Substitutions in a minibinder against a Bacteroidota short-chain dehydrogenase

The target was a short-chain dehydrogenase from Bacteroidota, possibly one domain of the protein.

Target sequence: MKNIIVTGSSRGIGLAIAQAFLAKGYKVLGTSTSGTSMLNEANFECFPLRLNDPESVTTFCDAIKNYSIDGIINNAAILLEDWSRTEVDLQQLRQTFEVNVFGTIDLTEHLLPLLNTGSRIINLSSGWGTFSESGFNAMVPHYKMSKTVLNMYTKLLAKRLESRKIVVSAVNPGWVQTDMGGGGAPVKPQEVGKQIINLFEKNTKSGHLWYNGKISEW

Starting binder: SFPPKTPEQEEATRQNMLAFMLGEIRQFKEYFDDKEALARMVDYFLEVGKKVGFSDEQLQEIIDVYNA

In silico complex, binder last:
Amino acid sequence: MKNIIVTGSSRGIGLAIAQAFLAKGYKVLGTSTSGTSMLNEANFECFPLRLNDPESVTTFCDAIKNYSIDGIINNAAILLEDWSRTEVDLQQLRQTFEVNVFGTIDLTEHLLPLLNTGSRIINLSSGWGTFSESGFNAMVPHYKMSKTVLNMYTKLLAKRLESRKIVVSAVNPGWVQTDMGGGGAPVKPQEVGKQIINLFEKNTKSGHLWYNGKISEW
Amino acid sequence: SFPPKTPEQEEATRQNMLAFMLGEIRQFKEYFDDKEALARMVDYFLEVGKKVGFSDEQLQEIIDVYNA
Repeated sequence: MKNIIVTGSSRGIGLAIAQAFLAKGYKVLGTSTSGTSMLNEANFECFPLRLNDPESVTTFCDAIKNYSIDGIINNAAILLEDWSRTEVDLQQLRQTFEVNVFGTIDLTEHLLPLLNTGSRIINLSSGWGTFSESGFNAMVPHYKMSKTVLNMYTKLLAKRLESRKIVVSAVNPGWVQTDMGGGGAPVKPQEVGKQIINLFEKNTKSGHLWYNGKISEW
Repeated sequence: SFPPKTPEQEEATRQNMLAFMLGEIRQFKEYFDDKEALARMVDYFLEVGKKVGFSDEQLQEIIDVYNA
């Protein structure tokens, strides 16, 4: 049985991802800030994790240190901005980076020794972290900058882990029907869950950004 | 926390929102094959655009990208 870490697995996209892996017979080590989840499955465990708290990251890693890990799905993230915001608020930028950048990288680096050869790391990113997006706009700068850093980290880590045959990917989930997504979002969380498990199980190129199962530009 | 927007800032906000909407339509058409979800998203964009004061030209840009 393969062990998959899914961060932020209690709702939204993370819940759908956890459910997709559970349905395929994987064990899922999920997280939420409280350590609770509505999932009541035999192969699901939920741990408390606060990515803006280095001690919480260490505590989580200690709690799972005896597992060997076959996948890390870095899904947990925050978006603090009003969608119309274009101005930079340094306090919100710092808060965003504490979770989306520093905490995510801290967690991933702590978990690398637990990864099996041939494992997968999948980072939930966004089209809002790319330079190539047609219709580029100045909205949501804190979140966009945080996802751009995550995209760079994905590329760097993919290069670093080549000899261990660990594939590292970023995924643009699209505009998803969640609390974050608003009223017109066209993508269901379940579709993202399907995209992630399909990407996980394929023999794919490392160090790429994926959108609905296709490689897209950075 | 921010002061009220000027008319120029409101128009800049509308232009950023329009850029987002057009980009979302283009990317969804390229990567997904779900005409009903696309139509719902476009209807939502037109509704929001009217509320925030898009011009007839801006609303037509949304329609044009949808139909392209």

All structures and binding outcomes described here were predicted computationally, not measured.

1. N16Q+F20N was far less likely to bind than the starting design, by the model. In the binder's first helix, Asn16 had hydrogen-bonded to the backbone of target Ala138, and Phe20 had rested against target Trp83, Trp128, Met139 and Trp175. The mutant could not be placed reliably. A small amide probably suited that hydrophobic patch poorly, although lengthening residue 16 may also have mattered.

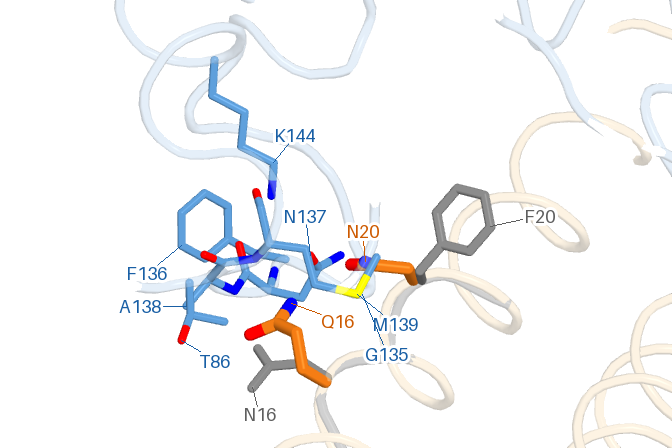
N16Q+F20N superposed on the baseline pose near target Asn137, Ala138 and Met139, with old side chains gray, new ones orange and target residues blue. The close-ups each come from a single predicted structure, whose polar contacts are dashed; only those that persist from model to model count as bonds in the text.

2. E24Q+Y31H ranked far worse. Gln24 removed a negative charge near target Glu133 but only grazed target Trp175. At the end of the first helix, His31 retained the backbone hydrogen bond to target Asn212 and the contact with Tyr211, while losing Tyr31's packing against Lys214 and Ser216. These modest changes did not readily explain so large a drop.

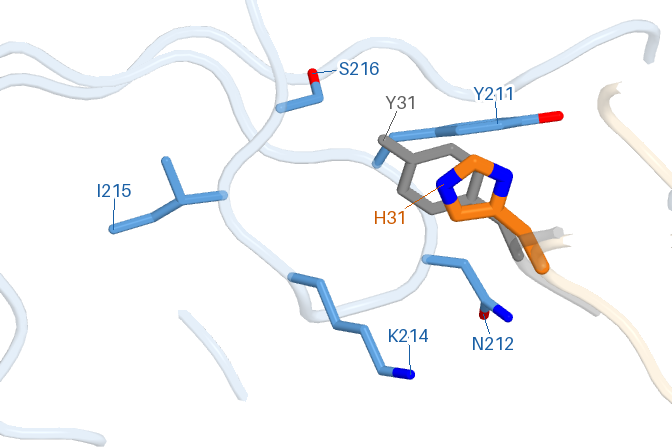
Y31H beside target Tyr211, Asn212, Lys214 and Ser216.

3. F32L+A37G was expected to reduce affinity sharply. Phe32, in the loop after the first helix, had lain against target Val187, Tyr211 and Asn212, while Ala37 in the second helix had touched target Pro186. No dependable pose emerged. Leucine may have covered the site less well than a ring, and glycine may have loosened the helix.

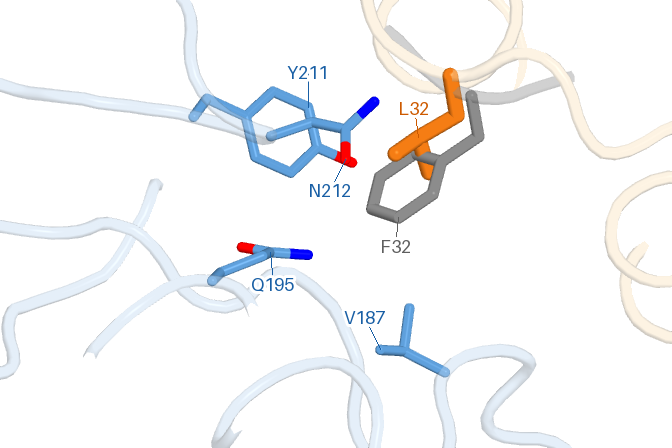
F32L among target Val187, Gln195, Tyr211 and Asn212.

4. F32L+F45W also ranked far below the baseline, and its placement was again uncertain. Phe45 in the second helix had packed against target Trp175, where a bulkier indole might have been hard to accommodate. The recurrence of F32L cast suspicion on losing that ring, without isolating it as the cause.

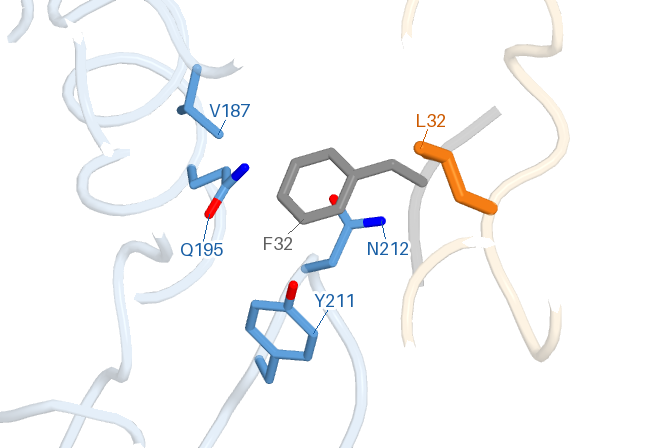
F32L with target Val187, Tyr211 and Asn212 nearby.

5. K5L+F20M was expected to enhance affinity and became the baseline. In the N-terminal loop, Lys5 had only brushed target Ser84, whereas Leu5 packed against target Arg85. Met20 kept target Trp83, Trp128 and Met139, exchanging Trp175 for Asn137. The binder also gained a backbone hydrogen bond from Pro3 to target Arg85, and its Glu24 now packed against and hydrogen-bonded to target Trp128. Flexible methionine may have let the helix settle while keeping the patch covered, but either substitution could have driven the gain.

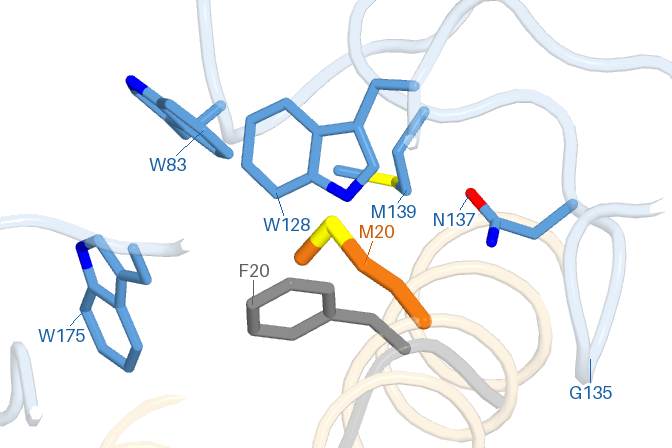
F20M among target Trp83, Trp128, Asn137, Met139 and Trp175.

6. With E24Y+M41L, binding became much less likely, by the model, and no reliable pose was found. Tyr24 removed the carboxylate that had accepted a hydrogen bond from target Trp128. In the second helix, branched leucine replaced a methionine that had contacted target Trp175 and Pro186. Either change could have disturbed the fit around these tryptophans.

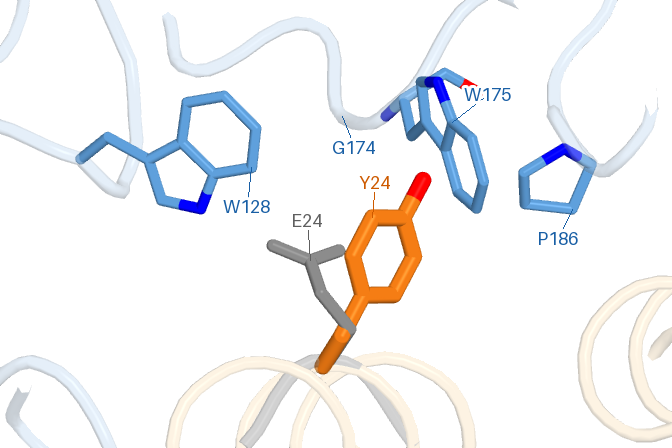
E24Y superposed on the baseline pose near target Trp128, Gly174, Trp175 and Pro186.

7. G23Y+M41Y was expected to hurt badly. Gly23 in the first helix had sat at the fringe of target Ser134 and Gly135, perhaps with little room for a ring. The binder adopted another pose, with Tyr23 skimming target Ala77. Tyr41 left target Trp175 and Pro186 to pack against Gln92 and hydrogen-bond to Gln95. These contacts probably reflected displacement more than a useful alternative site.

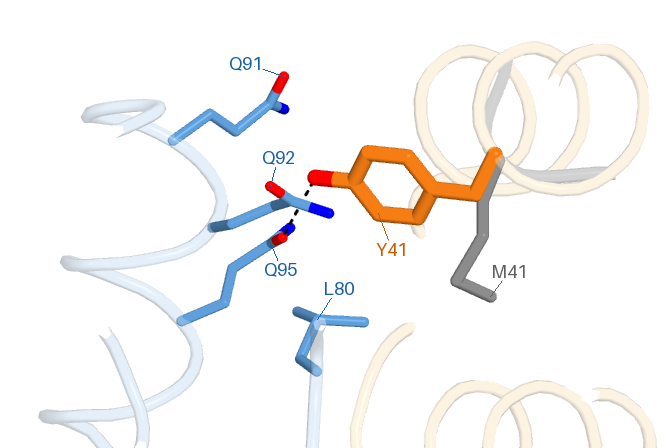
M41Y near target Gln91, Gln92 and Gln95, with the baseline binder superposed on the mutant's pose.

8. F28Y+R40E ranked worse than the baseline. Tyr28 in the first helix packed against target Pro186 as phenylalanine had. Arg40 in the second helix had lightly touched target Gln177, Ala185 and Pro186, while Glu40 made no consistent contact. Further away, binder Met20 lost target Trp83 and Asn137, and binder Glu24 stopped packing against target Trp128. The added hydroxyl or the charge reversal may have shifted the first helix.

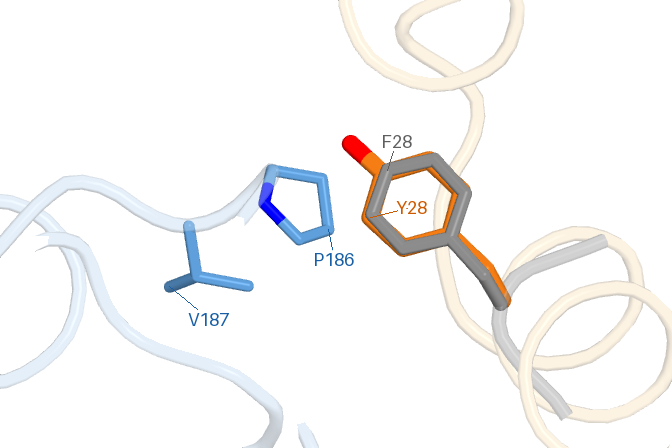
F28Y beside target Pro186 and Val187.

9. A37F+Y44H left the binder far less likely to bind, by the model. Ala37 had fitted against target Pro186, and Tyr44, also in the second helix, had covered target Trp175, Gly183 and Gly184. In a different pose, Phe37 met target Gln91 and Gln92, and His44 hydrogen-bonded to target Asp82 and Ser84. Crowding at position 37, reduced coverage at 44, or both may have dislodged the helix.

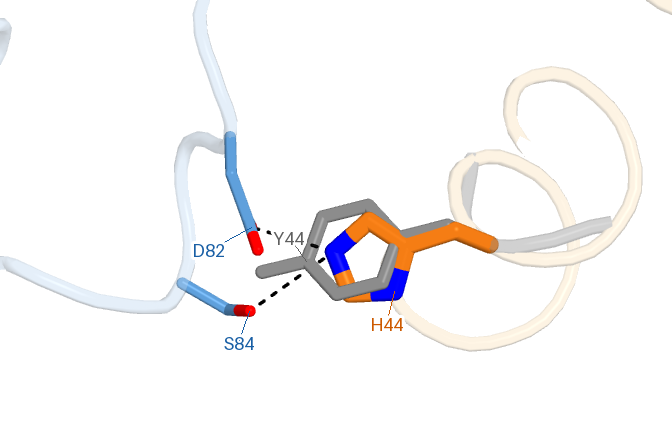
Y44H near target Asp82 and Ser84, with the baseline binder superposed on the mutant's pose.

10. Y31G+F32Y was expected to help, and both substitutions were carried forward. Gly31 gave up the packing against target Tyr211, Lys214 and Ser216 but kept the backbone hydrogen bond to Asn212, so the old ring appeared dispensable. Tyr32 preserved phenylalanine's contacts and added a hydrogen bond to target Gln195. Binder Gln27 gained hydrogen bonds to target Asn172 and, through backbone, Tyr211. Binder Phe28 reached target Val187, and binder Asp34 no longer lay near the like charge of target Glu191. The pair apparently seated this end of the helix better.

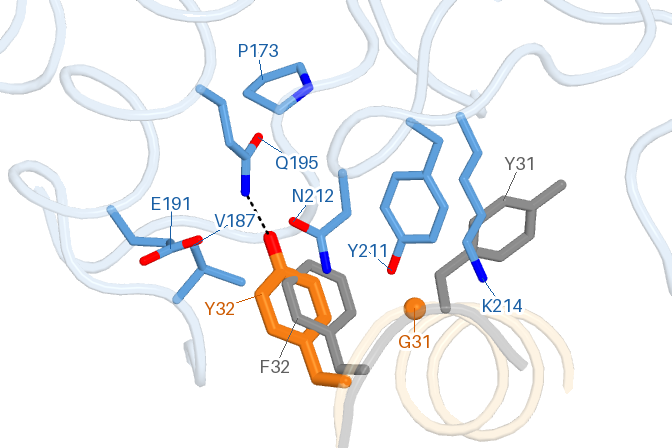
Y31G+F32Y near target Val187, Glu191, Gln195, Tyr211 and Asn212.

11. Y32L+F45W was expected to reduce affinity substantially. Leu32 touched only target Asn212, losing Val187, Tyr211 and the hydrogen bond to Gln195, while Trp45 stayed against target Trp175. Binder Phe28 also lost target Val187, although binder Asn16 picked up target Thr86. The losses clustered around position 32, consistent with a need for an aromatic ring there, but Trp45 could have contributed.

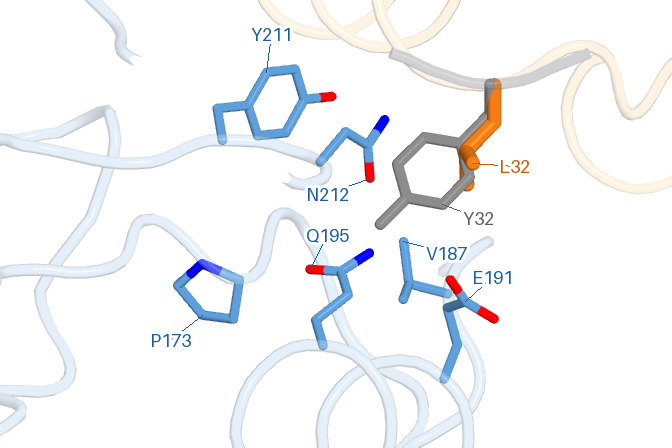
Y32L among target Val187, Gln195, Tyr211 and Asn212.

12. M20G+Y44Q ranked far worse. Gly20 had no side chain to cover target Trp83, Trp128 and Met139, and merely grazed Gly135 and Asn137. Gln44 kept just a faint contact with target Gly184, and binder Glu24 lost its packing against target Trp128. Stripping nonpolar surface from both helices was the likely explanation.

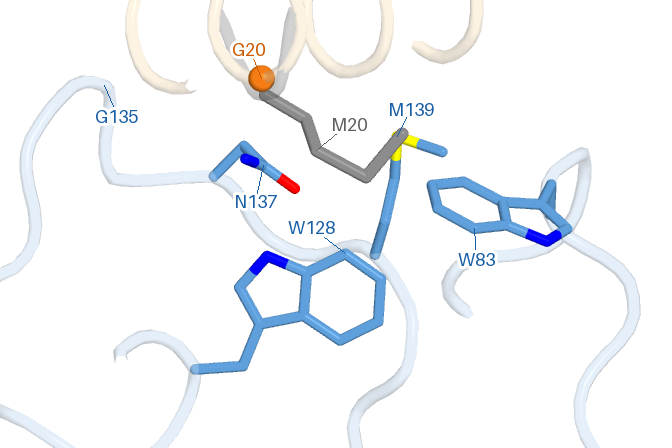
M20G near target Trp83, Trp128, Gly135, Asn137 and Met139.

13. T13V+F45I was more likely to bind, by the model, and replaced the baseline. In the first helix, valine exchanged threonine's hydroxyl for a methyl group and extended the packing from target Ser84 to Arg85. Ile45 still met target Trp175, so that contact did not require a ring, and binder Glu24 now reached Trp175 too. Closer nonpolar packing at either position might have accounted for the gain.

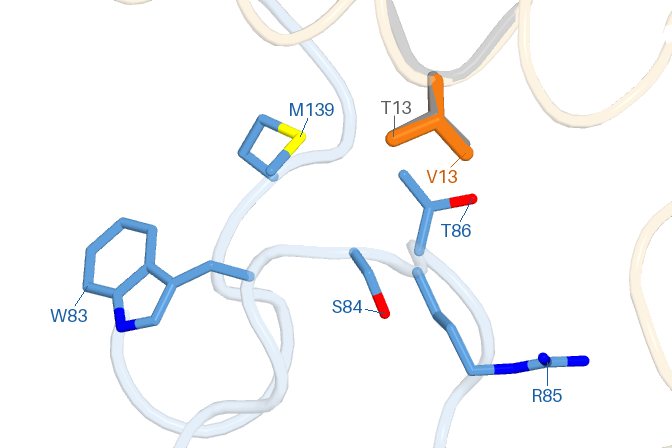
T13V beside target Trp83, Ser84, Arg85 and Thr86.

14. P4Y+Y44R was expected to hurt considerably. Pro4 had only brushed target Arg85, but Tyr4 made no steady contact, and binder Phe2 lost its packing against target Arg85, Glu87 and Asp89. Proline's rigidity may have been holding the N-terminal loop in place. Arg44 retained target Gly184 but not Trp175 or Gly183, suggesting that it was a poor replacement for tyrosine's broad face.

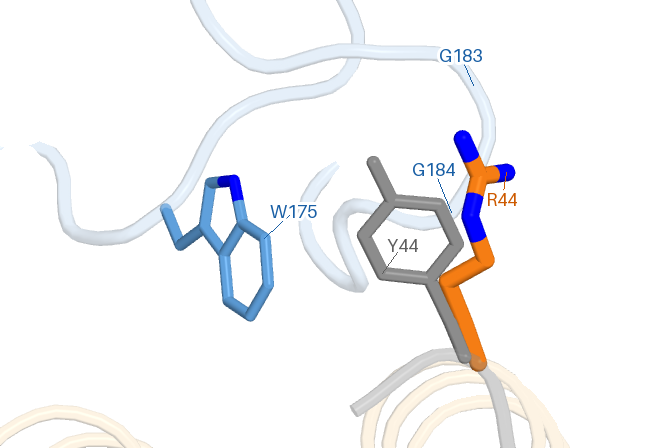
Y44R beside target Trp175, Gly183 and Gly184.

15. A37I+M41F ranked worse. Both larger side chains kept their partners, Ile37 against target Pro186 and Phe41 against target Trp175 and Pro186. However, binder Phe28 lost target Val187, and binder Tyr44 lost target Trp175 and Gly183. The extra bulk may have propped neighboring residues away from the surface.

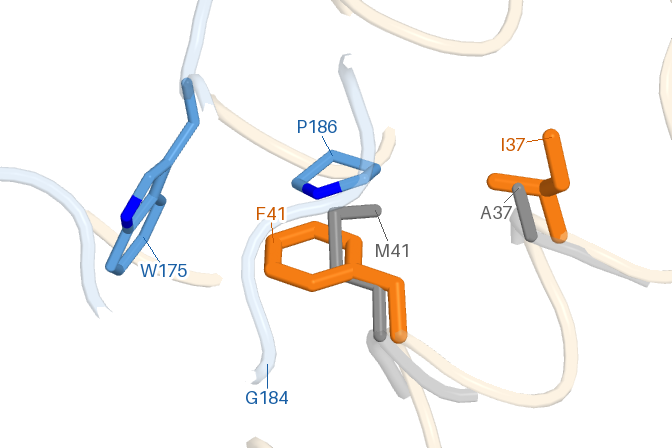
A37I+M41F near target Trp175, Gly184 and Pro186.

The best design was mutant 13, carrying K5L+T13V+F20M+Y31G+F32Y+F45I. It ranked far better than the starting design, and its interface was predicted with confidence.

Final binder: SFPPLTPEQEEAVRQNMLAMMLGEIRQFKEGYDDKEALARMVDYILEVGKKVGFSDEQLQEIIDVYNA

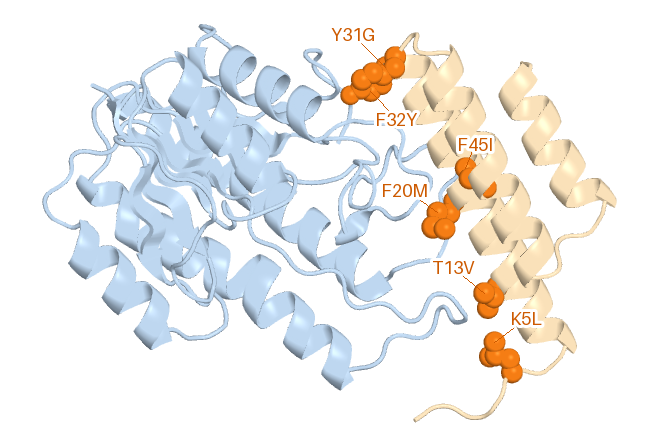
The final complex, with the target pale blue, the binder pale orange and side chains that differ from the start shown as orange spheres.

The predictions favored a binder that covered the target's exposed tryptophans and Pro186 with nonpolar side chains of suitable size, although the paired substitutions left individual preferences as inferences. Binder position 20 suited methionine or phenylalanine against target Trp83, Trp128 and Met139. Around target Trp175 and Pro186, the favored binder set was Phe28, a small Ala37, a flexible Met41, Tyr44 and Ile45. Position 32 appeared to need a ring against target Val187 and Tyr211, preferably tyrosine reaching Gln195, while glycine sufficed for the backbone bond at 31. Binder Asn16, Glu24 and Gln27 supplied hydrogen bonds to target Ala138, Trp128 and Asn172, respectively. Near target Arg85, the predictions favored binder Phe2, Leu5 and Val13, with Pro4 retained.

The changes to avoid, by the same predictions, were glycine or asparagine at binder position 20, leucine at 32, histidine, glutamine or arginine at 44, and tryptophan at 45. Every mutant that replaced Glu24, Ala37 or Met41 also ranked worse, as did the one with a ring at 23. Hydrophobic bulk alone did not appear sufficient, because the side chains also had to let both helices lie close to the target.